# Substitutions in a minibinder against leucine-rich repeat-containing protein 1

An arginine at the very end of the target chain marks one edge of the binding site, which also includes a short strand, a helical turn and their adjoining loops. The target is leucine-rich repeat-containing protein 1 from Platyhelminthes, and the sequence may represent only one domain of it.

Target sequence: MFTCLPFVKPCGKQIDHIDRRHAKLDQVPDEVLRSFRTLEECRLDANQIKELPKARNFFRLERIRYLTLSDNDLTRIPPGLGNFSQLVELDISRNDISELPPSIRLCDSLQIIDISNNPLQR

Starting 76-residue minibinder: MDDDYRTLTIRFNGGVEVTLYIPKGVKFKSFKIYYDEDNNEPKVELDSEDYDTYTEKRKNDDGSYEITIYIKKKKQ

Co-folded model of the target and the binder:
Amino acid sequence: MFTCLPFVKPCGKQIDHIDRRHAKLDQVPDEVLRSFRTLEECRLDANQIKELPKARNFFRLERIRYLTLSDNDLTRIPPGLGNFSQLVELDISRNDISELPPSIRLCDSLQIIDISNNPLQR
Amino acid sequence: MDDDYRTLTIRFNGGVEVTLYIPKGVKFKSFKIYYDEDNNEPKVELDSEDYDTYTEKRKNDDGSYEITIYIKKKKQ
């Protein structure tokens, strides 16, 4: 078993969950992007995020299992969503999203998606 | 192939929940799920290169839906 101690030169900081709900954010915080190798749970609900980073870094969250972005100002979800092969739960409710991205078909572990309170069109 | 399905629950406006039963191991060319507010029902639109697709929809007593996706291999 591999263990990382907080006061030793690290093998890498092992952050597996980040909660920045109600934090008046207008973008995904850098701490999320820096944690791409280990992050399993990311809660960003109730902020003012208008777009997800289009950079490769956000869609490199290879271990992400739980992602919540409800009550933001998102208008689209980029096709990189299909990279989240371990994603189990996605909450994008209460945004301005007009369609689910077609790449949702690639999220083979996804069990729950909340898309309520969006102006979804066909 | 009773254990060859996975489930996906989608929550739509008005608290409507739809649970899809999706065959494992099938590549879909398109896979679109939405709630048709004009007809007050969920809709699934699927296309596959190798399969014809059919759906069966059930409305539960609590107002949620279950949609089972069936596939049949296409003949050339």

All structures are computed, and each change in binding reflects a model's assessment of the variant's interface, not a measurement.

Initially, the binder's first strand pairs with the target through backbone hydrogen bonds from binder Thr9 and Arg11 to target Gln111, Ile113, Ile115 and Ser116. On the binder's third strand, Phe31 rests against target Arg105, while Lys32 and Tyr34 lie beside target Arg122. Every residue numbered 100 or above belongs to the target. Each variant is compared with the parent sequence, meaning the best design up to that point.

## 1. Lys29Tyr + Glu45Ala

With Lys29Tyr + Glu45Ala introduced, predicted affinity falls sharply. Position 29, on the third strand, trades a glancing contact with target Arg105 for one with Pro102, and position 45, on the fourth, loses its marginal contact with Arg122. Binder Phe31 also shifts from Arg105 to Ile104, so the cost may arise partly beyond the substituted positions.

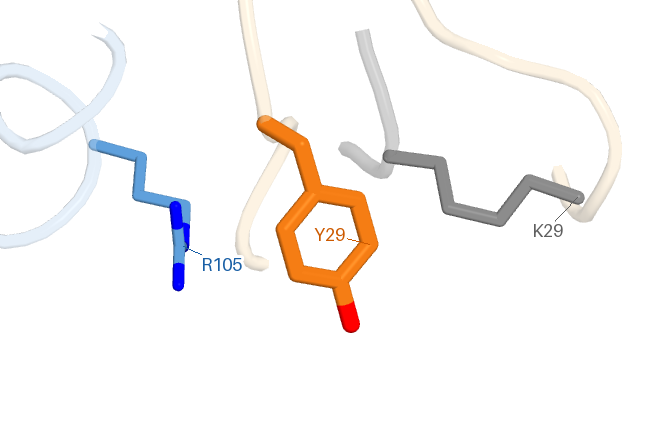
Lys29Tyr near target Arg105, with the old binder laid onto the new pose, the old side chain in gray, the new in orange and the target in blue. The close-ups each come from a single predicted structure, whose polar contacts are dashed; the text goes by what most predictions agree on, which may be fewer bonds.

## 2. Phe12Tyr + Asn13His

Here Phe12Tyr + Asn13His greatly lowers modelled binding. On the first strand, Tyr12 keeps the contact with target Ile115 and reaches Leu120, but His13 loses the hydrogen bond to the Asn117 backbone and only grazes Ser116. Binder Leu8 and Phe31 also leave Ile112 and Arg105, respectively. These losses plausibly outweigh a new bond from binder Arg6 to the Asp108 backbone.

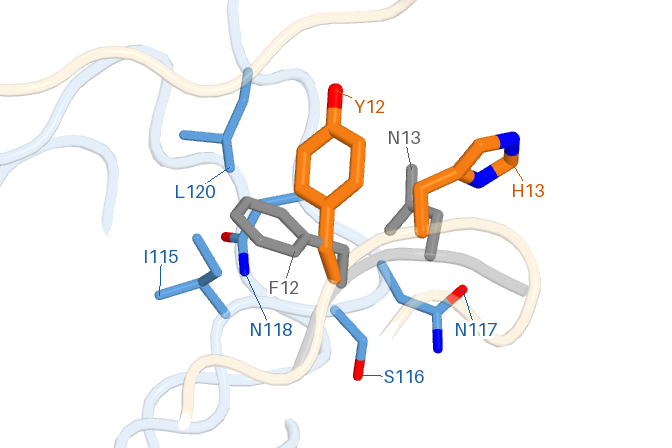
Phe12Tyr + Asn13His with target Ile115, Ser116, Asn117 and Leu120.

## 3. Thr9Ile + Ile33Tyr

Evaluation of Thr9Ile + Ile33Tyr predicts much poorer binding. Ile9 retains threonine's backbone bonds and its contact with target Ile112. On the third strand, Tyr33 presses against Leu100 and Ile115, whereas isoleucine only skims Leu100, but binder Phe31 loses Arg105. The contacts do not readily explain so large a decline.

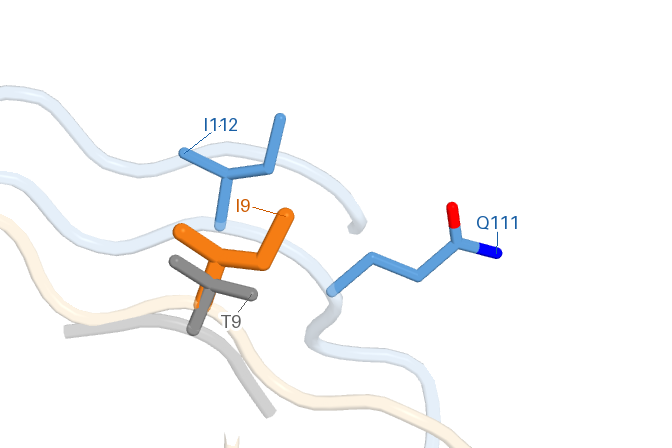
Thr9Ile beside target Gln111 and Ile112.

## 4. Thr7Glu + Asn13Ser

Once Thr7Glu + Asn13Ser is introduced, the computed interaction weakens. Ser13 preserves the hydrogen bond to the target Asn117 backbone, and Glu7, like threonine, barely reaches Leu110 and Gln111. The unchanged contacts offer no explanation, although glutamate generally suits a strand less well than threonine.

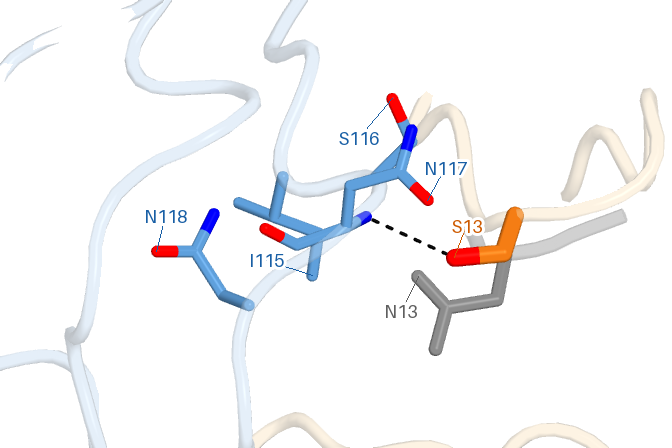
Asn13Ser alongside target Ile115 through Asn118.

## 5. Ile33Phe + Glu45Arg

The net prediction for Ile33Phe + Glu45Arg is poorer binding. Phe33 contacts target Leu100 and Ile115, as tyrosine does, again without an overall benefit. Position 45 stays at the fringe of Arg122 but now carries the same charge. Repulsion there or excess bulk at position 33 could be responsible.

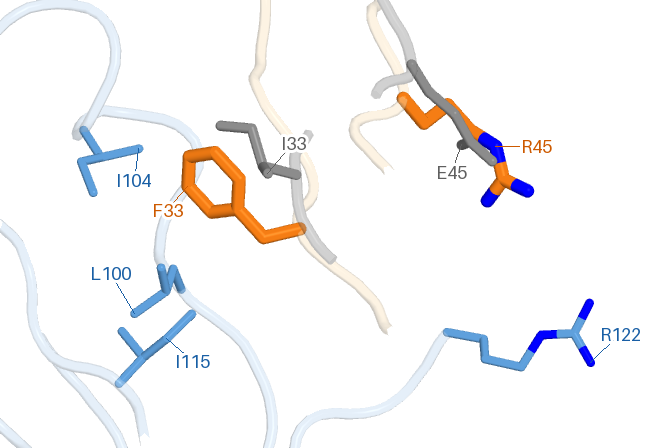
Ile33Phe + Glu45Arg with target Leu100, Ile104, Ile115 and Arg122.

## 6. Phe12Leu + Tyr34Ala

Under Phe12Leu + Tyr34Ala, the interface is expected to weaken. Leu12 still touches target Ile115, Ala34 still touches Arg122, and binder Lys27 gains a salt bridge to Asp108. Both substitutions replace an aromatic ring with a smaller group, so the same contacts may bury less surface.

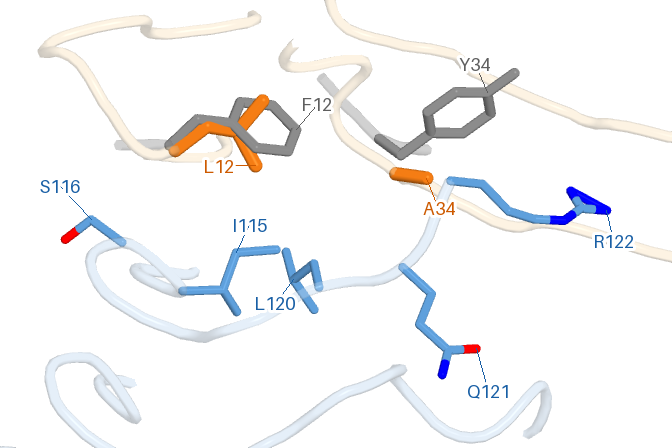
Phe12Leu + Tyr34Ala with target Ile115, Ser116 and Leu120 through Arg122.

## 7. Ile10Val + Tyr34Gln

With Ile10Val + Tyr34Gln in place, predicted affinity drops steeply. First-strand Val10 keeps target Ile113 and adds Ile115. Gln34 gives up tyrosine's packing against Arg122 for a hydrogen bond to the Gln121 backbone. An aromatic ring offers arginine a broad surface that glutamine may not replace, although neither substitution is tested alone.

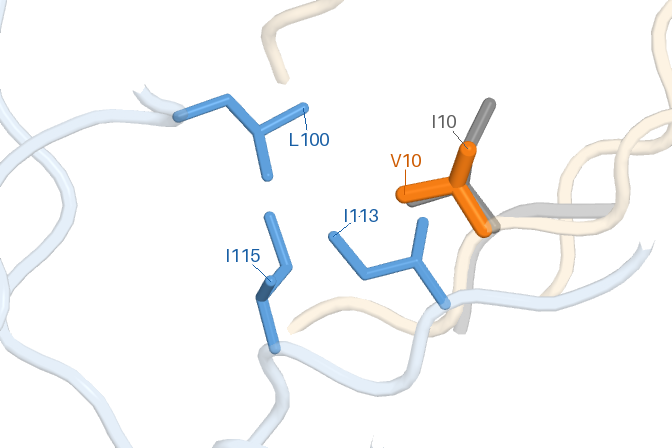
Ile10Val with target Leu100, Ile113 and Ile115.

## 8. Leu8Arg + Phe31Tyr

Here Leu8Arg + Phe31Tyr severely reduces predicted binding. The complex is too uncertain for its contacts to be interpreted. In the parent sequence, first-strand Leu8 lies against target Leu110, Gln111 and Ile112, and Phe31 against Arg105. A charge in that largely nonpolar setting at position 8, or an added hydroxyl at position 31, may be hard to accommodate.

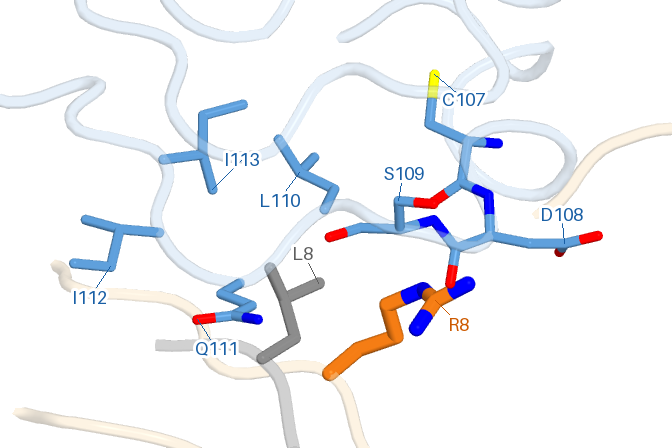
Leu8Arg, laid onto the earlier design's pose, beside target Cys107 through Ile113.

## 9. Leu8His + Lys32Asn

Modelling Leu8His + Lys32Asn suggests far poorer binding. Again, the binder cannot be placed reliably. Asn32 removes a positive charge that sits near target Arg122 in the parent sequence, which should ease repulsion. Suspicion therefore falls on the more polar replacement for Leu8, though its effect is not isolated.

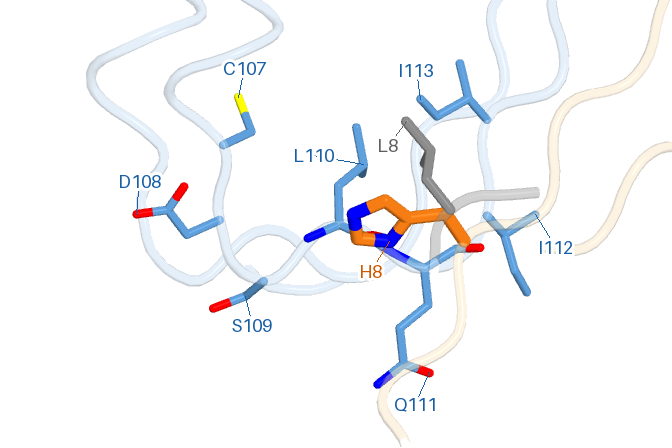
Leu8His with target Cys107 through Ile113.

## 10. Asn13Leu + Phe31Tyr

Once Asn13Leu + Phe31Tyr is introduced, the predicted interaction weakens greatly. No dependable bound arrangement emerges. Leucine's side chain cannot reproduce asparagine's hydrogen bond to the target Asn117 backbone. Tyr31 also appears in variant 8, with a similar result, so either substitution could contribute.

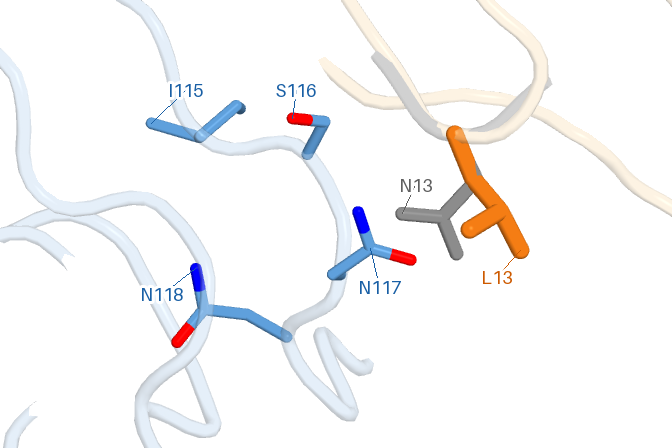
Asn13Leu, laid onto the earlier design's pose, near target Ile115 through Asn118.

## 11. Lys29Arg + Glu45Phe

On balance, Lys29Arg + Glu45Phe gives poorer computed binding. Arg29 brushes target Arg105 as lysine does, and Phe45 has no lasting contact. Binder Arg6 gains a bond to the Asp108 backbone, and Ile33 settles against Leu100. Every variant lacking Glu45 fares worse, which hints that its negative charge near Arg122 is useful, but each carries a second substitution.

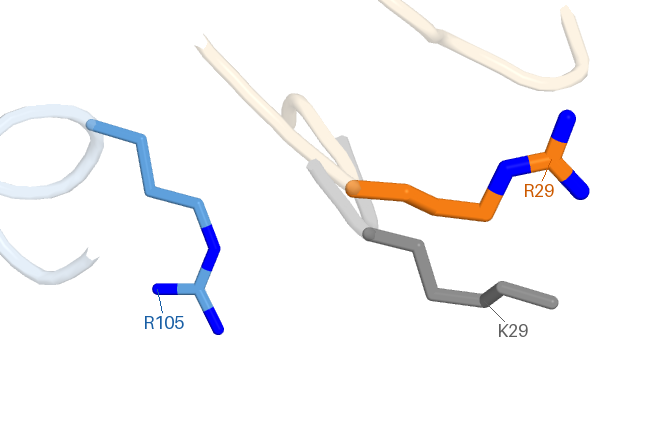
Lys29Arg beside target Arg105.

## 12. Lys32Asp + Tyr35Trp

Under Lys32Asp + Tyr35Trp, the interface is predicted to strengthen. Asp32 turns a like-charge encounter with target Arg122 into a salt bridge. Whereas Tyr35 makes no persistent contact, Trp35 lies against Gln121 and forms backbone hydrogen bonds with Leu120 and Arg122. Binder Arg6 also bonds to the Asp108 backbone, Phe31 reaches Ile104, and Ile33 meets Leu100.

Charge complementarity and backbone pairing plausibly secure the third strand to the target's tail, though their shares cannot be separated. Both substitutions are carried forward in the new parent sequence.

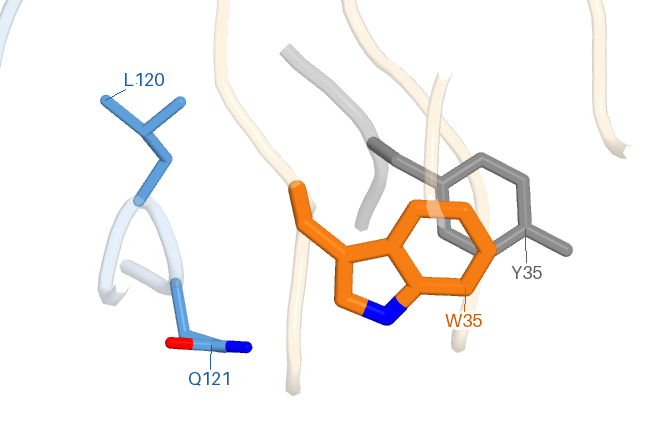
Tyr35Trp with target Leu120 and Gln121.

## 13. Asp32Glu + Glu37Trp

With Asp32Glu + Glu37Trp introduced, modelled affinity falls. Glu32 keeps the charge but loses the salt bridge to target Arg122, suggesting that side-chain length may matter. In the binder loop, Trp37 replaces glutamate's Gln121 contact and Arg122 backbone bond with a bond to the Leu120 backbone. Binder Trp35 loses its hold on all three residues, so a wider rearrangement could also explain the broken bridge.

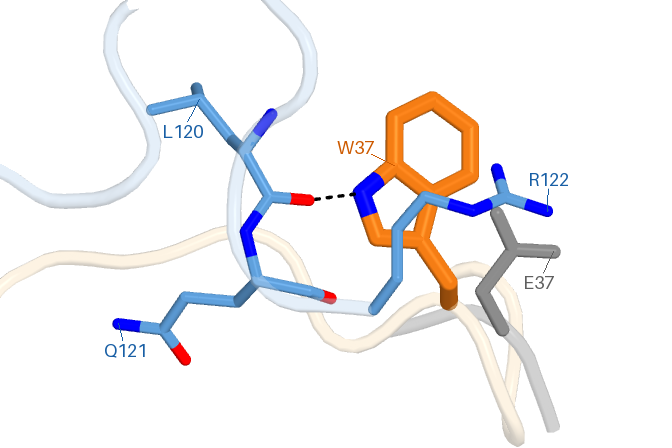
Glu37Trp near target Leu120, Gln121 and Arg122.

## 14. Asp32Trp + Tyr34Gln

Here Asp32Trp + Tyr34Gln markedly lowers predicted binding. Trp32 contacts target Pro102 and cannot form the salt bridge. Gln34 still touches Arg122, but binder Glu37 loses its backbone bond to that residue. The Arg6 bond to the Asp108 backbone and the Phe31 contact with Ile104 also disappear, consistent with loosening across the site.

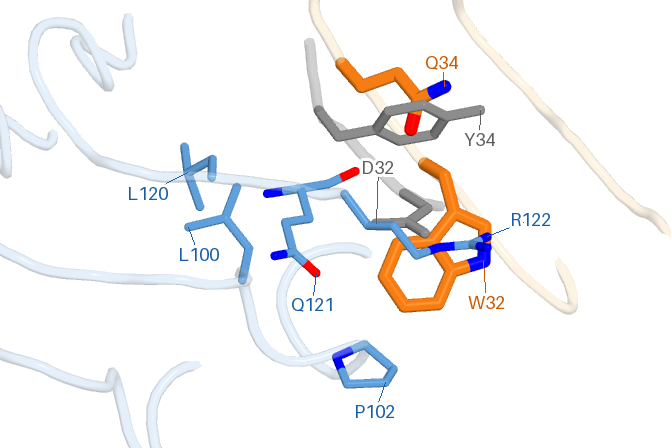
Asp32Trp + Tyr34Gln with target Leu100, Pro102 and Leu120 through Arg122.

## 15. Arg6Glu + Glu37Leu

Evaluation of Arg6Glu + Glu37Leu predicts much weaker binding. First-strand Arg6 lies against target Asp108 and bonds to the backbones of Asp108 and Leu110, whereas Glu6 scarcely reaches Asp108 and shares its charge. Leu37 preserves glutamate's contacts and adds packing against Arg122, while binder Phe31 loses Ile104. The charge reversal at position 6 is the likelier cause.

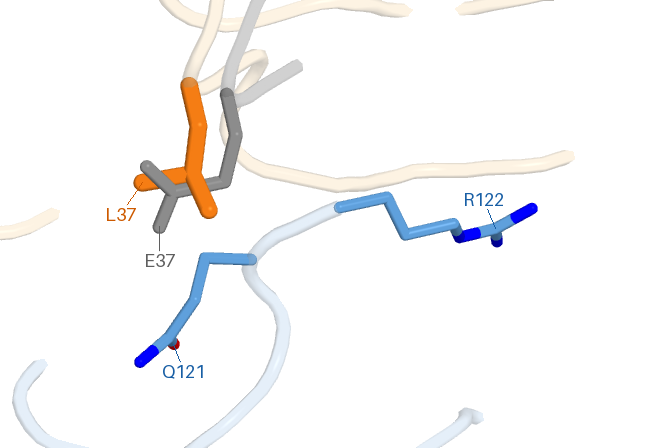
Glu37Leu beside target Gln121 and Arg122.

## 16. Asn13Ser + Phe31Met

Once Asn13Ser + Phe31Met is introduced, the computed interaction strengthens. Ser13 maintains the bond to the target Asn117 backbone, Met31 retains phenylalanine's contacts with Ile104 and Arg105, and binder Arg6 gains a salt bridge to Asp108. Flexible methionine may fit the helical turn better than a rigid ring. Ser13 also occurs in the less favorable variant 4, but a different partner and parent sequence leave its contribution unresolved. Both substitutions are retained.

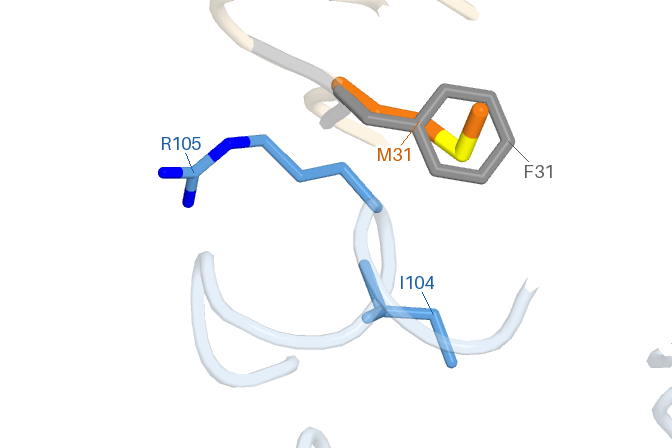
Phe31Met against target Ile104 and Arg105.

## Final design and target preferences

The best design overall is variant 16, which carries Asn13Ser + Phe31Met + Lys32Asp + Tyr35Trp and is predicted to bind far better than the starting minibinder.

Final sequence: MDDDYRTLTIRFSGGVEVTLYIPKGVKFKSMDIYWDEDNNEPKVELDSEDYDTYTEKRKNDDGSYEITIYIKKKKQ

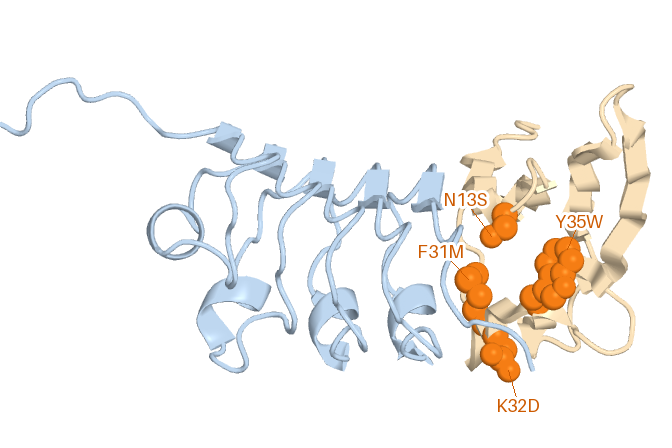
The whole final complex, with the target in pale blue, the binder in pale orange and side chains that differ from the start as orange spheres.

The predictions favor a binder that pairs with the target backbone in two places, although all side-chain preferences are inferred from paired substitutions. On the binder's first strand, Thr9 and Arg11 supply that pairing, while nonpolar Leu8, Ile10 and Phe12 cover target Leu110, Ile113 and Ile115. At the strand's ends, the models favor arginine at position 6, which joins binder Lys27 in complementing target Asp108, and a small hydrogen-bonding residue at position 13 facing Asn117.

On the third strand, they favor methionine at position 31 against target Ile104 and Arg105, and isoleucine at 33 against Leu100. Target Arg122 is best served by aspartate at 32 and tyrosine at 34, with binder Trp35 and Glu37 bonding to the backbone of the target's tail.

The predictions argue against polar or charged residues at binder position 8, smaller replacements for Tyr34, tyrosine at 31, aromatic rings at 33 or 37, removal of Glu45, and like charges beside target Asp108 or Arg122.